# Substitutions in an antibody against a transcriptional regulator

The starting design is an antibody Fv that sits across a strand, a loop and a helix of its target, a transcriptional regulator.

Target: MGGLMHSTTTAFTHRGYLLNCAPARASDGSFQPYVVISRSSDGELVANRFFPSDLHFNDEDSAIAHARDWAVRWIDASSLTI

Starting design: VH: EVKLLESGGGLVQPGGSQKLSCAASGFNFSKFFMSWVRQAPGKGLEWIGEIDFDGSLKNYTPSLKDKFIISRDNAKNTLYLQMSKVRSEDTALYYCAREYKTAFDYWGQGTTLTVSS VL: DIVMTQAAFSNPVTLGTSASISCRSSKSLVLSNGKTLLYWYLQKPGQSPQLLIYQLSNRYSGVPDRFSSSGSGTDFTLRISRVEAEDVGVYYCAQQYSAPFTFGGGTKLEIK

Here is the predicted structure of the unmutated complex.
Amino acid sequence: MGGLMHSTTTAFTHRGYLLNCAPARASDGSFQPYVVISRSSDGELVANRFFPSDLHFNDEDSAIAHARDWAVRWIDASSLTI
Amino acid sequence: EVKLLESGGGLVQPGGSQKLSCAASGFNFSKFFMSWVRQAPGKGLEWIGEIDFDGSLKNYTPSLKDKFIISRDNAKNTLYLQMSKVRSEDTALYYCAREYKTAFDYWGQGTTLTVSS
Amino acid sequence: DIVMTQAAFSNPVTLGTSASISCRSSKSLVLSNGKTLLYWYLQKPGQSPQLLIYQLSNRYSGVPDRFSSSGSGTDFTLRISRVEAEDVGVYYCAQQYSAPFTFGGGTKLEIK
Repeated sequence: MGGLMHSTTTAFTHRGYLLNCAPARASDGSFQPYVVISRSSDGELVANRFFPSDLHFNDEDSAIAHARDWAVRWIDASSLTI
Repeated sequence: EVKLLESGGGLVQPGGSQKLSCAASGFNFSKFFMSWVRQAPGKGLEWIGEIDFDGSLKNYTPSLKDKFIISRDNAKNTLYLQMSKVRSEDTALYYCAREYKTAFDYWGQGTTLTVSS
Repeated sequence: DIVMTQAAFSNPVTLGTSASISCRSSKSLVLSNGKTLLYWYLQKPGQSPQLLIYQLSNRYSGVPDRFSSSGSGTDFTLRISRVEAEDVGVYYCAQQYSAPFTFGGGTKLEIK
């Protein structure tokens, strides 16, 4: 087995930021991507990002990955201090 | 010296289409979320929608979603609002705004759309 | 949608005295990390809105320290000490807790 077997992780770090990617739950029980981005050094909130209300996934890991991938791209591209 | 300048307003007929522009300068436009906000005469502020840094993600006020399309051209540092099937209720001053650390920290001067009967 | 409610007018104030502007949200604006996503904007006569306060109580760069904001998850107050003539305008509270982002109806500050 090339990967680790572990419980679903919703929080990540990237270039000095904490990414909380815990999904929102839609009314039908599906998962809507969602991310809160804070600066790790002082906890300053830099983004509270909702994804379109019609973007839902049946599995939690897909919603987490979608939000994480977006946040990583934004941090790498944005004016946020690295 | 962040500057946002809206243009493309004017008089339009009901049922017509209009495209508004917002020219950005003094910052790296391609790294920021942008929003459109409007203000009907004598009324308050109404958020229209937002677009993410590269245009991959958009959100709208639900009642406006089928009517307004936000887009951006990062090579031209320009934000757009495409409006279709306009009605008298769309008469307003239209602002673009930059989002920074969850706030709208810079606003343009606005461009006026007037929908005549 | 989160409804933001403000009175349309404050009591007229004398220059150099204090003013308070209230705002209520229909839902708590507190994130799980404890941050409150409540914002204040000022629209001076004939001008576009300008940011005053972000995330409940943080003054935006260049905003004088006579502006302050506090509140609970649903009840908020903007306070202006030593009101100056340049403070005249309409004050909007706003939430960016969830889309659609919404503004209060605005409270007009008037000088006697």

Numbering is sequential along each chain. The heavy chain covers target W70, R73 and W74 on the helix and pairs with target E44 and R49, while the light chain meets target L45, N48 and F50. Nothing here is measured in a lab: every structure and effect comes from computational prediction.

## Heavy K31R, heavy F33R and light Q55V

What happens when arginines replace heavy K31, beside the target helix, and heavy F33, against target R49, W70 and W74, while light Q55, hydrogen-bonded to target L45's backbone, becomes valine?

Predicted binding is greatly reduced, and no reliable pose emerges. Repulsion between heavy R33 and target R49 is one possible cause.

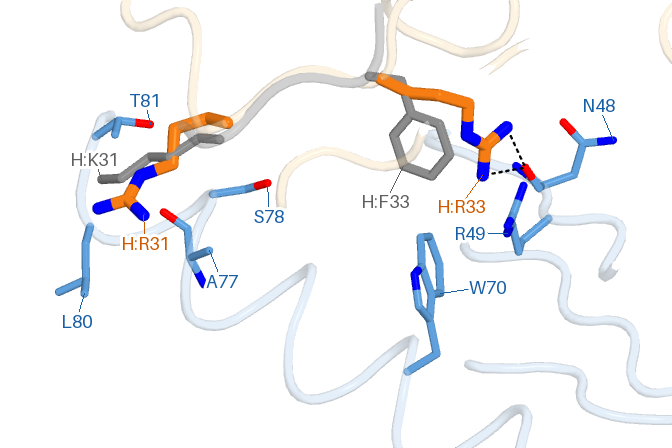
Heavy K31R and F33R near target R49, W70 and A77, with old side chains gray, new ones orange and target residues blue. These views use one predicted model apiece and draw its polar contacts as dashes; the description keeps to bonds found in a majority of the models.

## Heavy F53Y, heavy D54L and light K35Y

Heavy F53 lies on the target helix, heavy D54 pairs with target R73, and light K35 touches target L45. How do tyrosine, leucine and tyrosine fare there?

The combination is computed to be very unfavorable, leaving its placement uncertain. Leucine cannot keep the salt bridge, which may contribute.

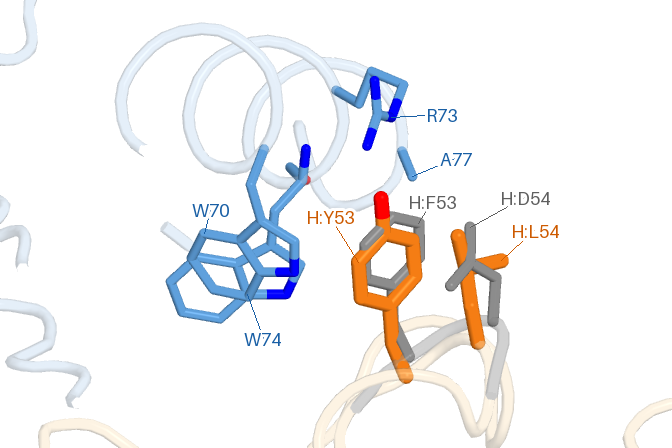
Heavy F53Y and D54L beside target W70, R73, W74 and A77.

## Heavy T102N

Does asparagine suit the place of heavy T102, against target L45 and A47?

On its own, it is expected to hurt badly. Without a trustworthy pose, contacts cannot explain why it fails in this parent sequence.

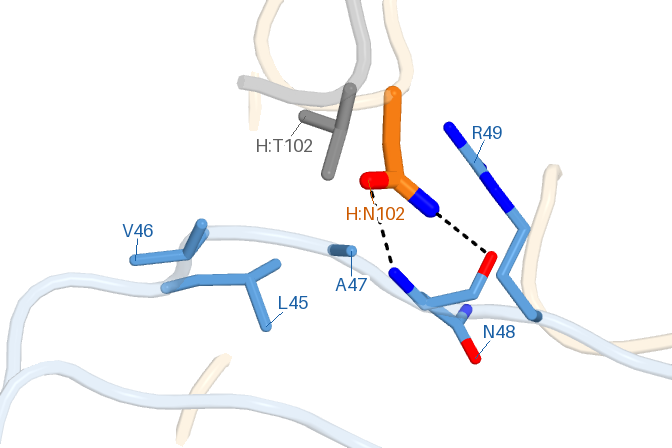
Heavy T102N beside target L45 through R49.

## Heavy D52S, heavy Y100F and light L37Y

Heavy D52 hydrogen-bonds to target W70, heavy Y100 has no consistent partner, and light L37 rests on target L45 and N48. What if all three change?

This variant is expected to be a much weaker binder and cannot be placed reliably. Serine may fall short of the tryptophan, or tyrosine may crowd the strand.

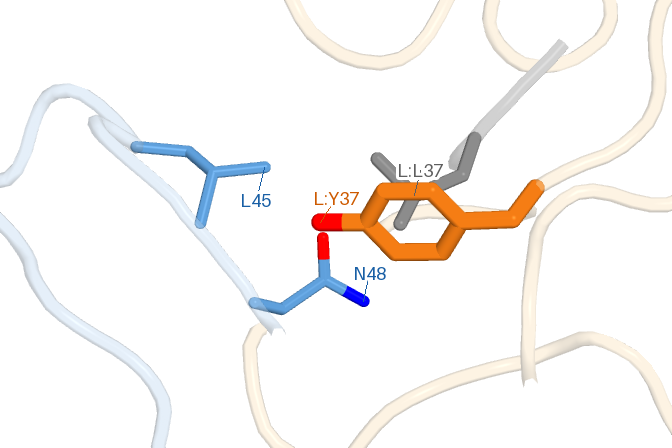
Light L37Y beside target L45 and N48.

## Heavy D52S, L57V and T102L

What about changing heavy D52, target W70's partner, along with heavy L57, on target F51 and P52, and heavy T102, on target L45 and A47?

The predicted effect is strongly negative, with no dependable pose. Shortening two side chains in one loop might loosen its fit, though neither change is isolated.

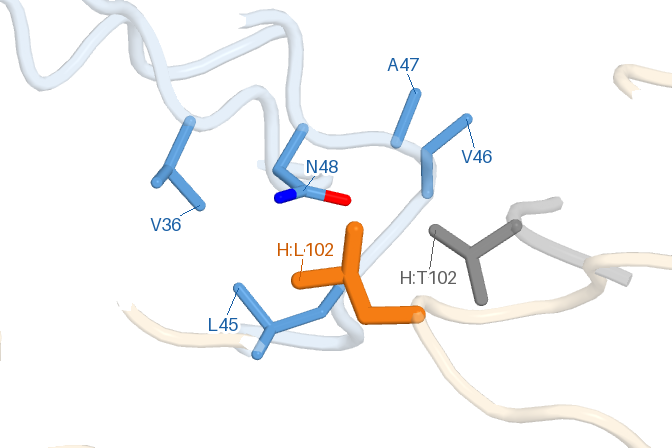
Heavy T102L near target V36 and L45 through N48.

## Heavy L57I

Does it matter if heavy L57, touching target F51 and P52, becomes its isomer isoleucine?

Predicted binding is improved, and this variant becomes the parent sequence. Isoleucine keeps both contacts and adds target R49 and W70, suggesting that branching nearer the backbone fits this largely aromatic patch better.

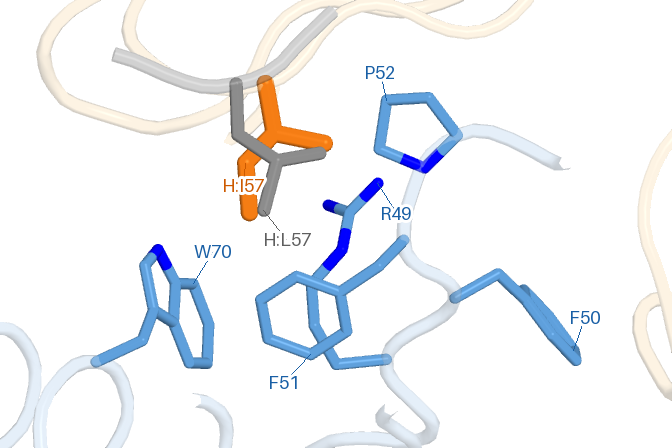
Heavy L57I among target R49, F50, F51, P52 and W70.

## Heavy K101V, light K35V and light Q96I

Heavy K101 pairs with target E44 and touches V46, light K35 meets target L45, and light Q96's backbone bonds to target N48. Can branched hydrophobic residues serve instead?

They are computed to be highly unfavorable. The backbone bond survives, but both valines only graze the target, and the salt bridge disappears, as does light Q55's bond to target L45. Valine is probably too short here.

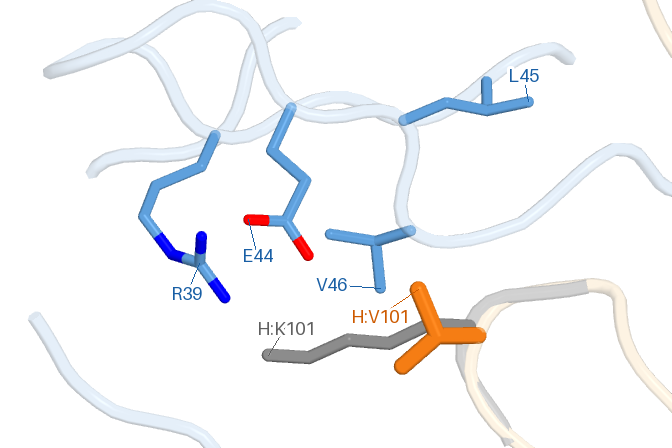
Heavy K101V near target R39, E44, L45 and V46.

## Heavy D54N, heavy S56G and light L37D

What follows from neutralizing heavy D54, target R73's partner, trimming heavy S56, which brushes target W70 and R73, and charging light L37, against target L45 and N48?

Predicted binding is sharply reduced, and the pose is unresolved. Plausible costs include the missing salt bridge, a floppier loop and a carboxylate against leucine.

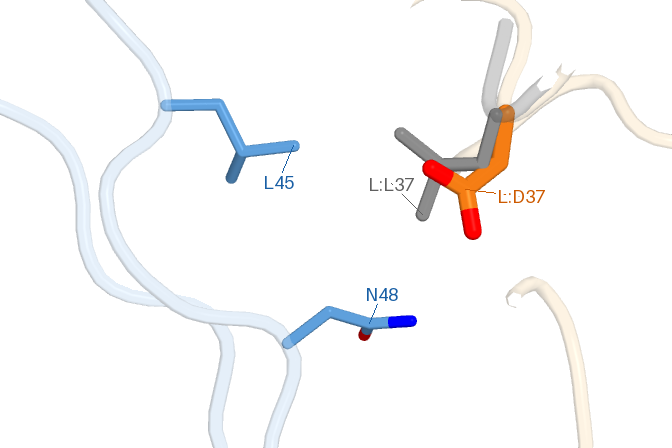
Light L37D beside target L45 and N48, with the variant overlaid on the parent sequence's pose.

## Heavy K101Y, light L37T and light A99M

Heavy K101 pairs with target E44 but lies near the like-charged target R39. What if it changes along with light L37, on target L45 and N48, and light A99, skimming target F50?

The set is expected to hurt considerably. Tyrosine hydrogen-bonds to target R39, methionine meets target F50, and polar contacts form elsewhere. Losing the salt bridge to target E44 and most of light L37's packing may outweigh those gains.

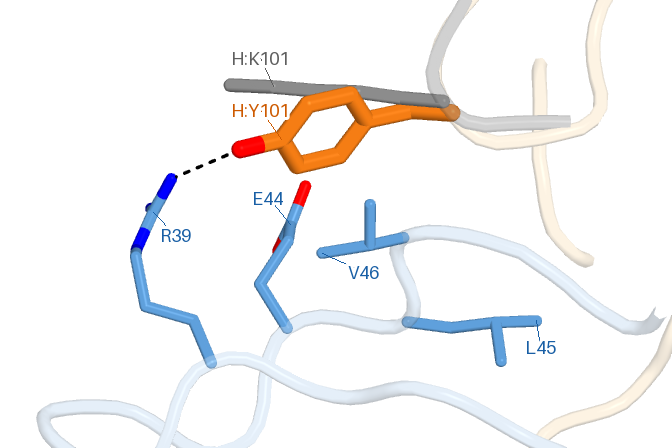
Heavy K101Y near target R39, E44, L45 and V46.

## Heavy E50G, F53L and N59S

Can smaller residues replace heavy E50, paired with target R49, heavy F53, on the target helix, and heavy N59, bonded to target F50's backbone?

A far weaker binder is expected, with no credible pose. Cutting back three contacting side chains probably removes too much support.

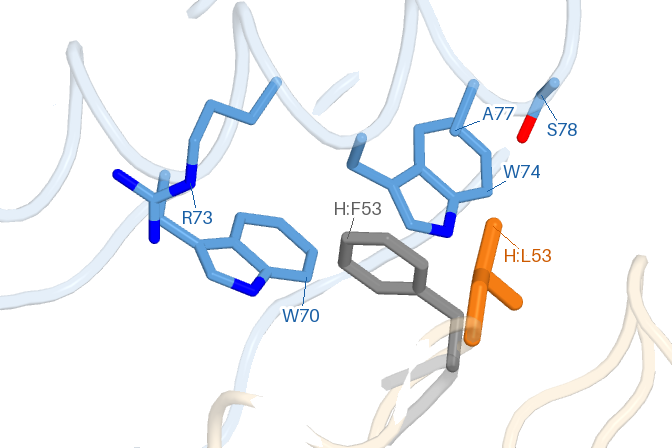
Heavy F53L beside target W70, R73, W74, A77 and S78.

## Light Y97R

Light Y97 hydrogen-bonds through its backbone to target N48. What does arginine do here?

Predicted binding is essentially unchanged, so the parent sequence stays. The bond persists, presumably because it needs no particular side chain, while contact with target F50 shifts from light S98 to light A99.

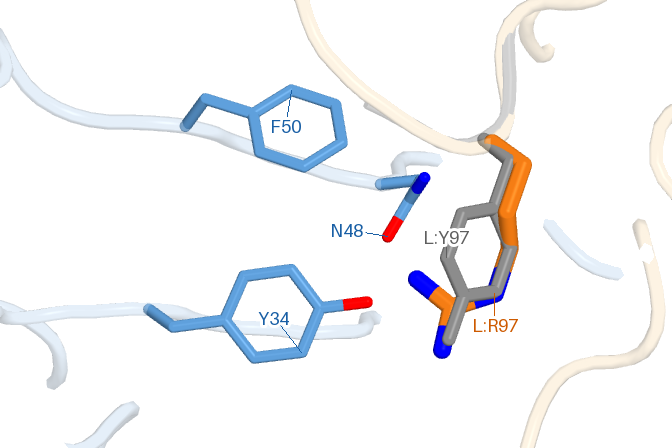
Light Y97R near target Y34, N48 and F50.

## Heavy F33D, heavy T102N and light A99N

How do polar replacements fare at heavy F33, against target R49, W70 and W74, heavy T102, on target L45 and A47, and light A99, grazing target F50?

Together they are computed to be favorable, and all three join the parent sequence. Heavy D33 forms a salt bridge with target R49 and a hydrogen bond with target W74. Heavy N102 touches target L45, and light N99 meets target F50.

Since heavy T102N alone is expected to hurt an earlier parent sequence, context seems to matter. The new charge pair is a plausible source of the gain, but no variant isolates it.

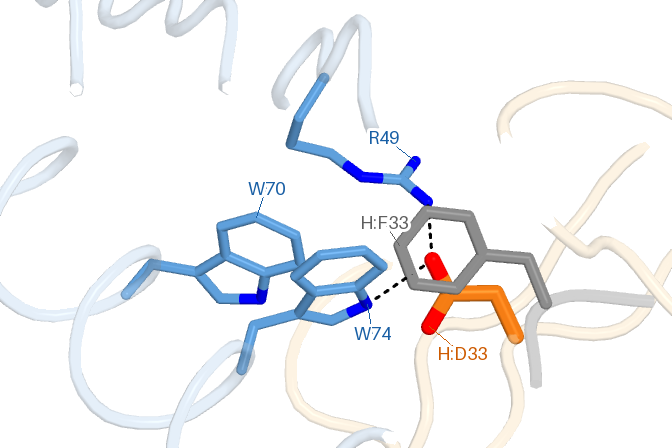
Heavy F33D beside target R49, W70 and W74.

## Heavy F32S

Heavy F32 only brushes target S79. Will serine do?

The predicted effect is negative. Serine makes no lasting contact, and although heavy N102 gains a bond to target N48, light Y97 loses one and heavy K101 leaves target V46. The ring may help position neighboring loops.

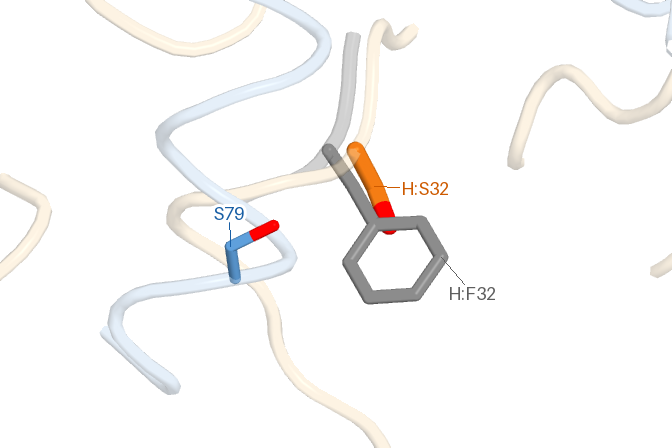
Heavy F32S near target S79.

## Heavy Y100K, light K35Y and light Y97R

Heavy Y100 rests on target L80, light K35 skims target G43 and L45, and light Y97's backbone bonds to target N48. What comes of changing them together?

The trio is expected to help and is carried forward. Light Y35 hydrogen-bonds to target G43's backbone and lies along target G43, E44 and L45, while heavy K100 and light R97 make only glancing contact. Heavy N102 also bonds to target N48's backbone. The tyrosine's broad contact may explain the gain, although it also appears in an unfavorable combination and is never tested alone.

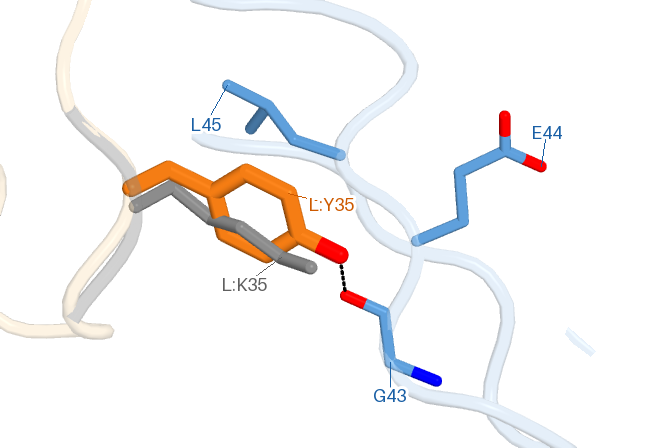
Light K35Y beside target G43, E44 and L45.

## Heavy F32T, heavy F53I and light R97H

What if heavy F32, now on target T81, and heavy F53, on target R73, W74 and A77, lose their rings while light R97, grazing target Y34, N48 and F50, becomes histidine?

Predicted binding is heavily reduced. Histidine restores the backbone bond to target N48, but threonine has no stable contact, isoleucine misses target R73, and packing around target N48 thins. The lost rings are likely contributors.

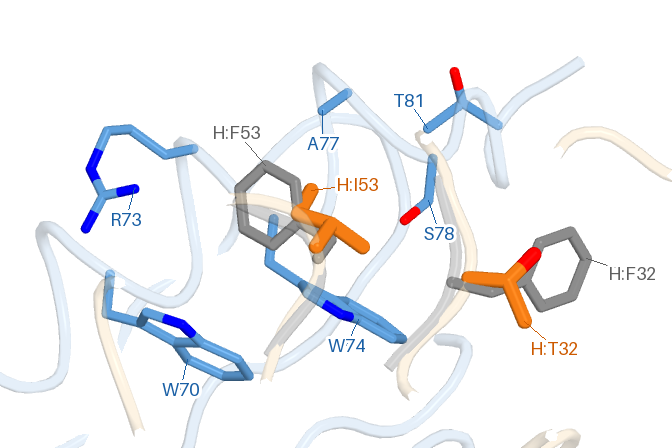
Heavy F53I and F32T near target R73, W74, A77 and T81.

## The final design and what the target wants

The best design carries heavy F33D, L57I, Y100K and T102N with light K35Y, Y97R and A99N. It is expected to be a much stronger binder than the starting design.

Final design: VH: EVKLLESGGGLVQPGGSQKLSCAASGFNFSKFDMSWVRQAPGKGLEWIGEIDFDGSIKNYTPSLKDKFIISRDNAKNTLYLQMSKVRSEDTALYYCAREKKNAFDYWGQGTTLTVSS VL: DIVMTQAAFSNPVTLGTSASISCRSSKSLVLSNGYTLLYWYLQKPGQSPQLLIYQLSNRYSGVPDRFSSSGSGTDFTLRISRVEAEDVGVYYCAQQRSNPFTFGGGTKLEIK

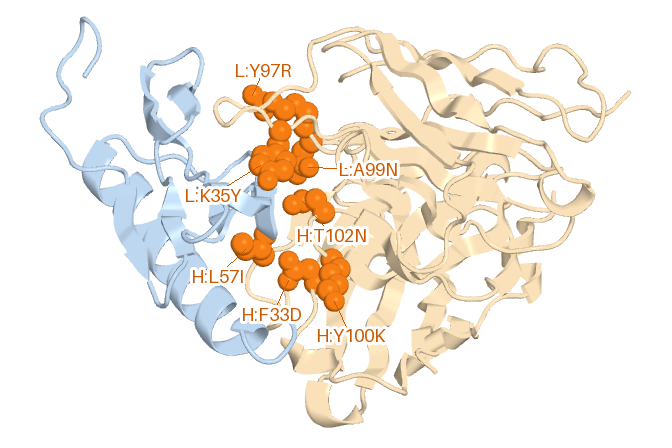
The final complex, with the target pale blue, the binder pale orange and substituted side chains as orange spheres.

The predictions favor complementary charges: acids at heavy 33 and 50 for target R49, an acid at heavy 54 for target R73, and lysine at heavy 101 for target E44. They also favor well-shaped packing, with isoleucine at heavy 57 against target F51 and W70, phenylalanines at heavy 32 and 53, and light Y35 and L37 around target L45. Hydrogen bonds from heavy D52 to target W70, and from heavy N102 and light Q96 to target N48, accompany this packing.

They argue against a positive charge at heavy 33, removing salt bridges, and shrinking the rings at heavy 32 and 53. Most of these preferences rest on combined substitutions, so each may depend on its neighbors.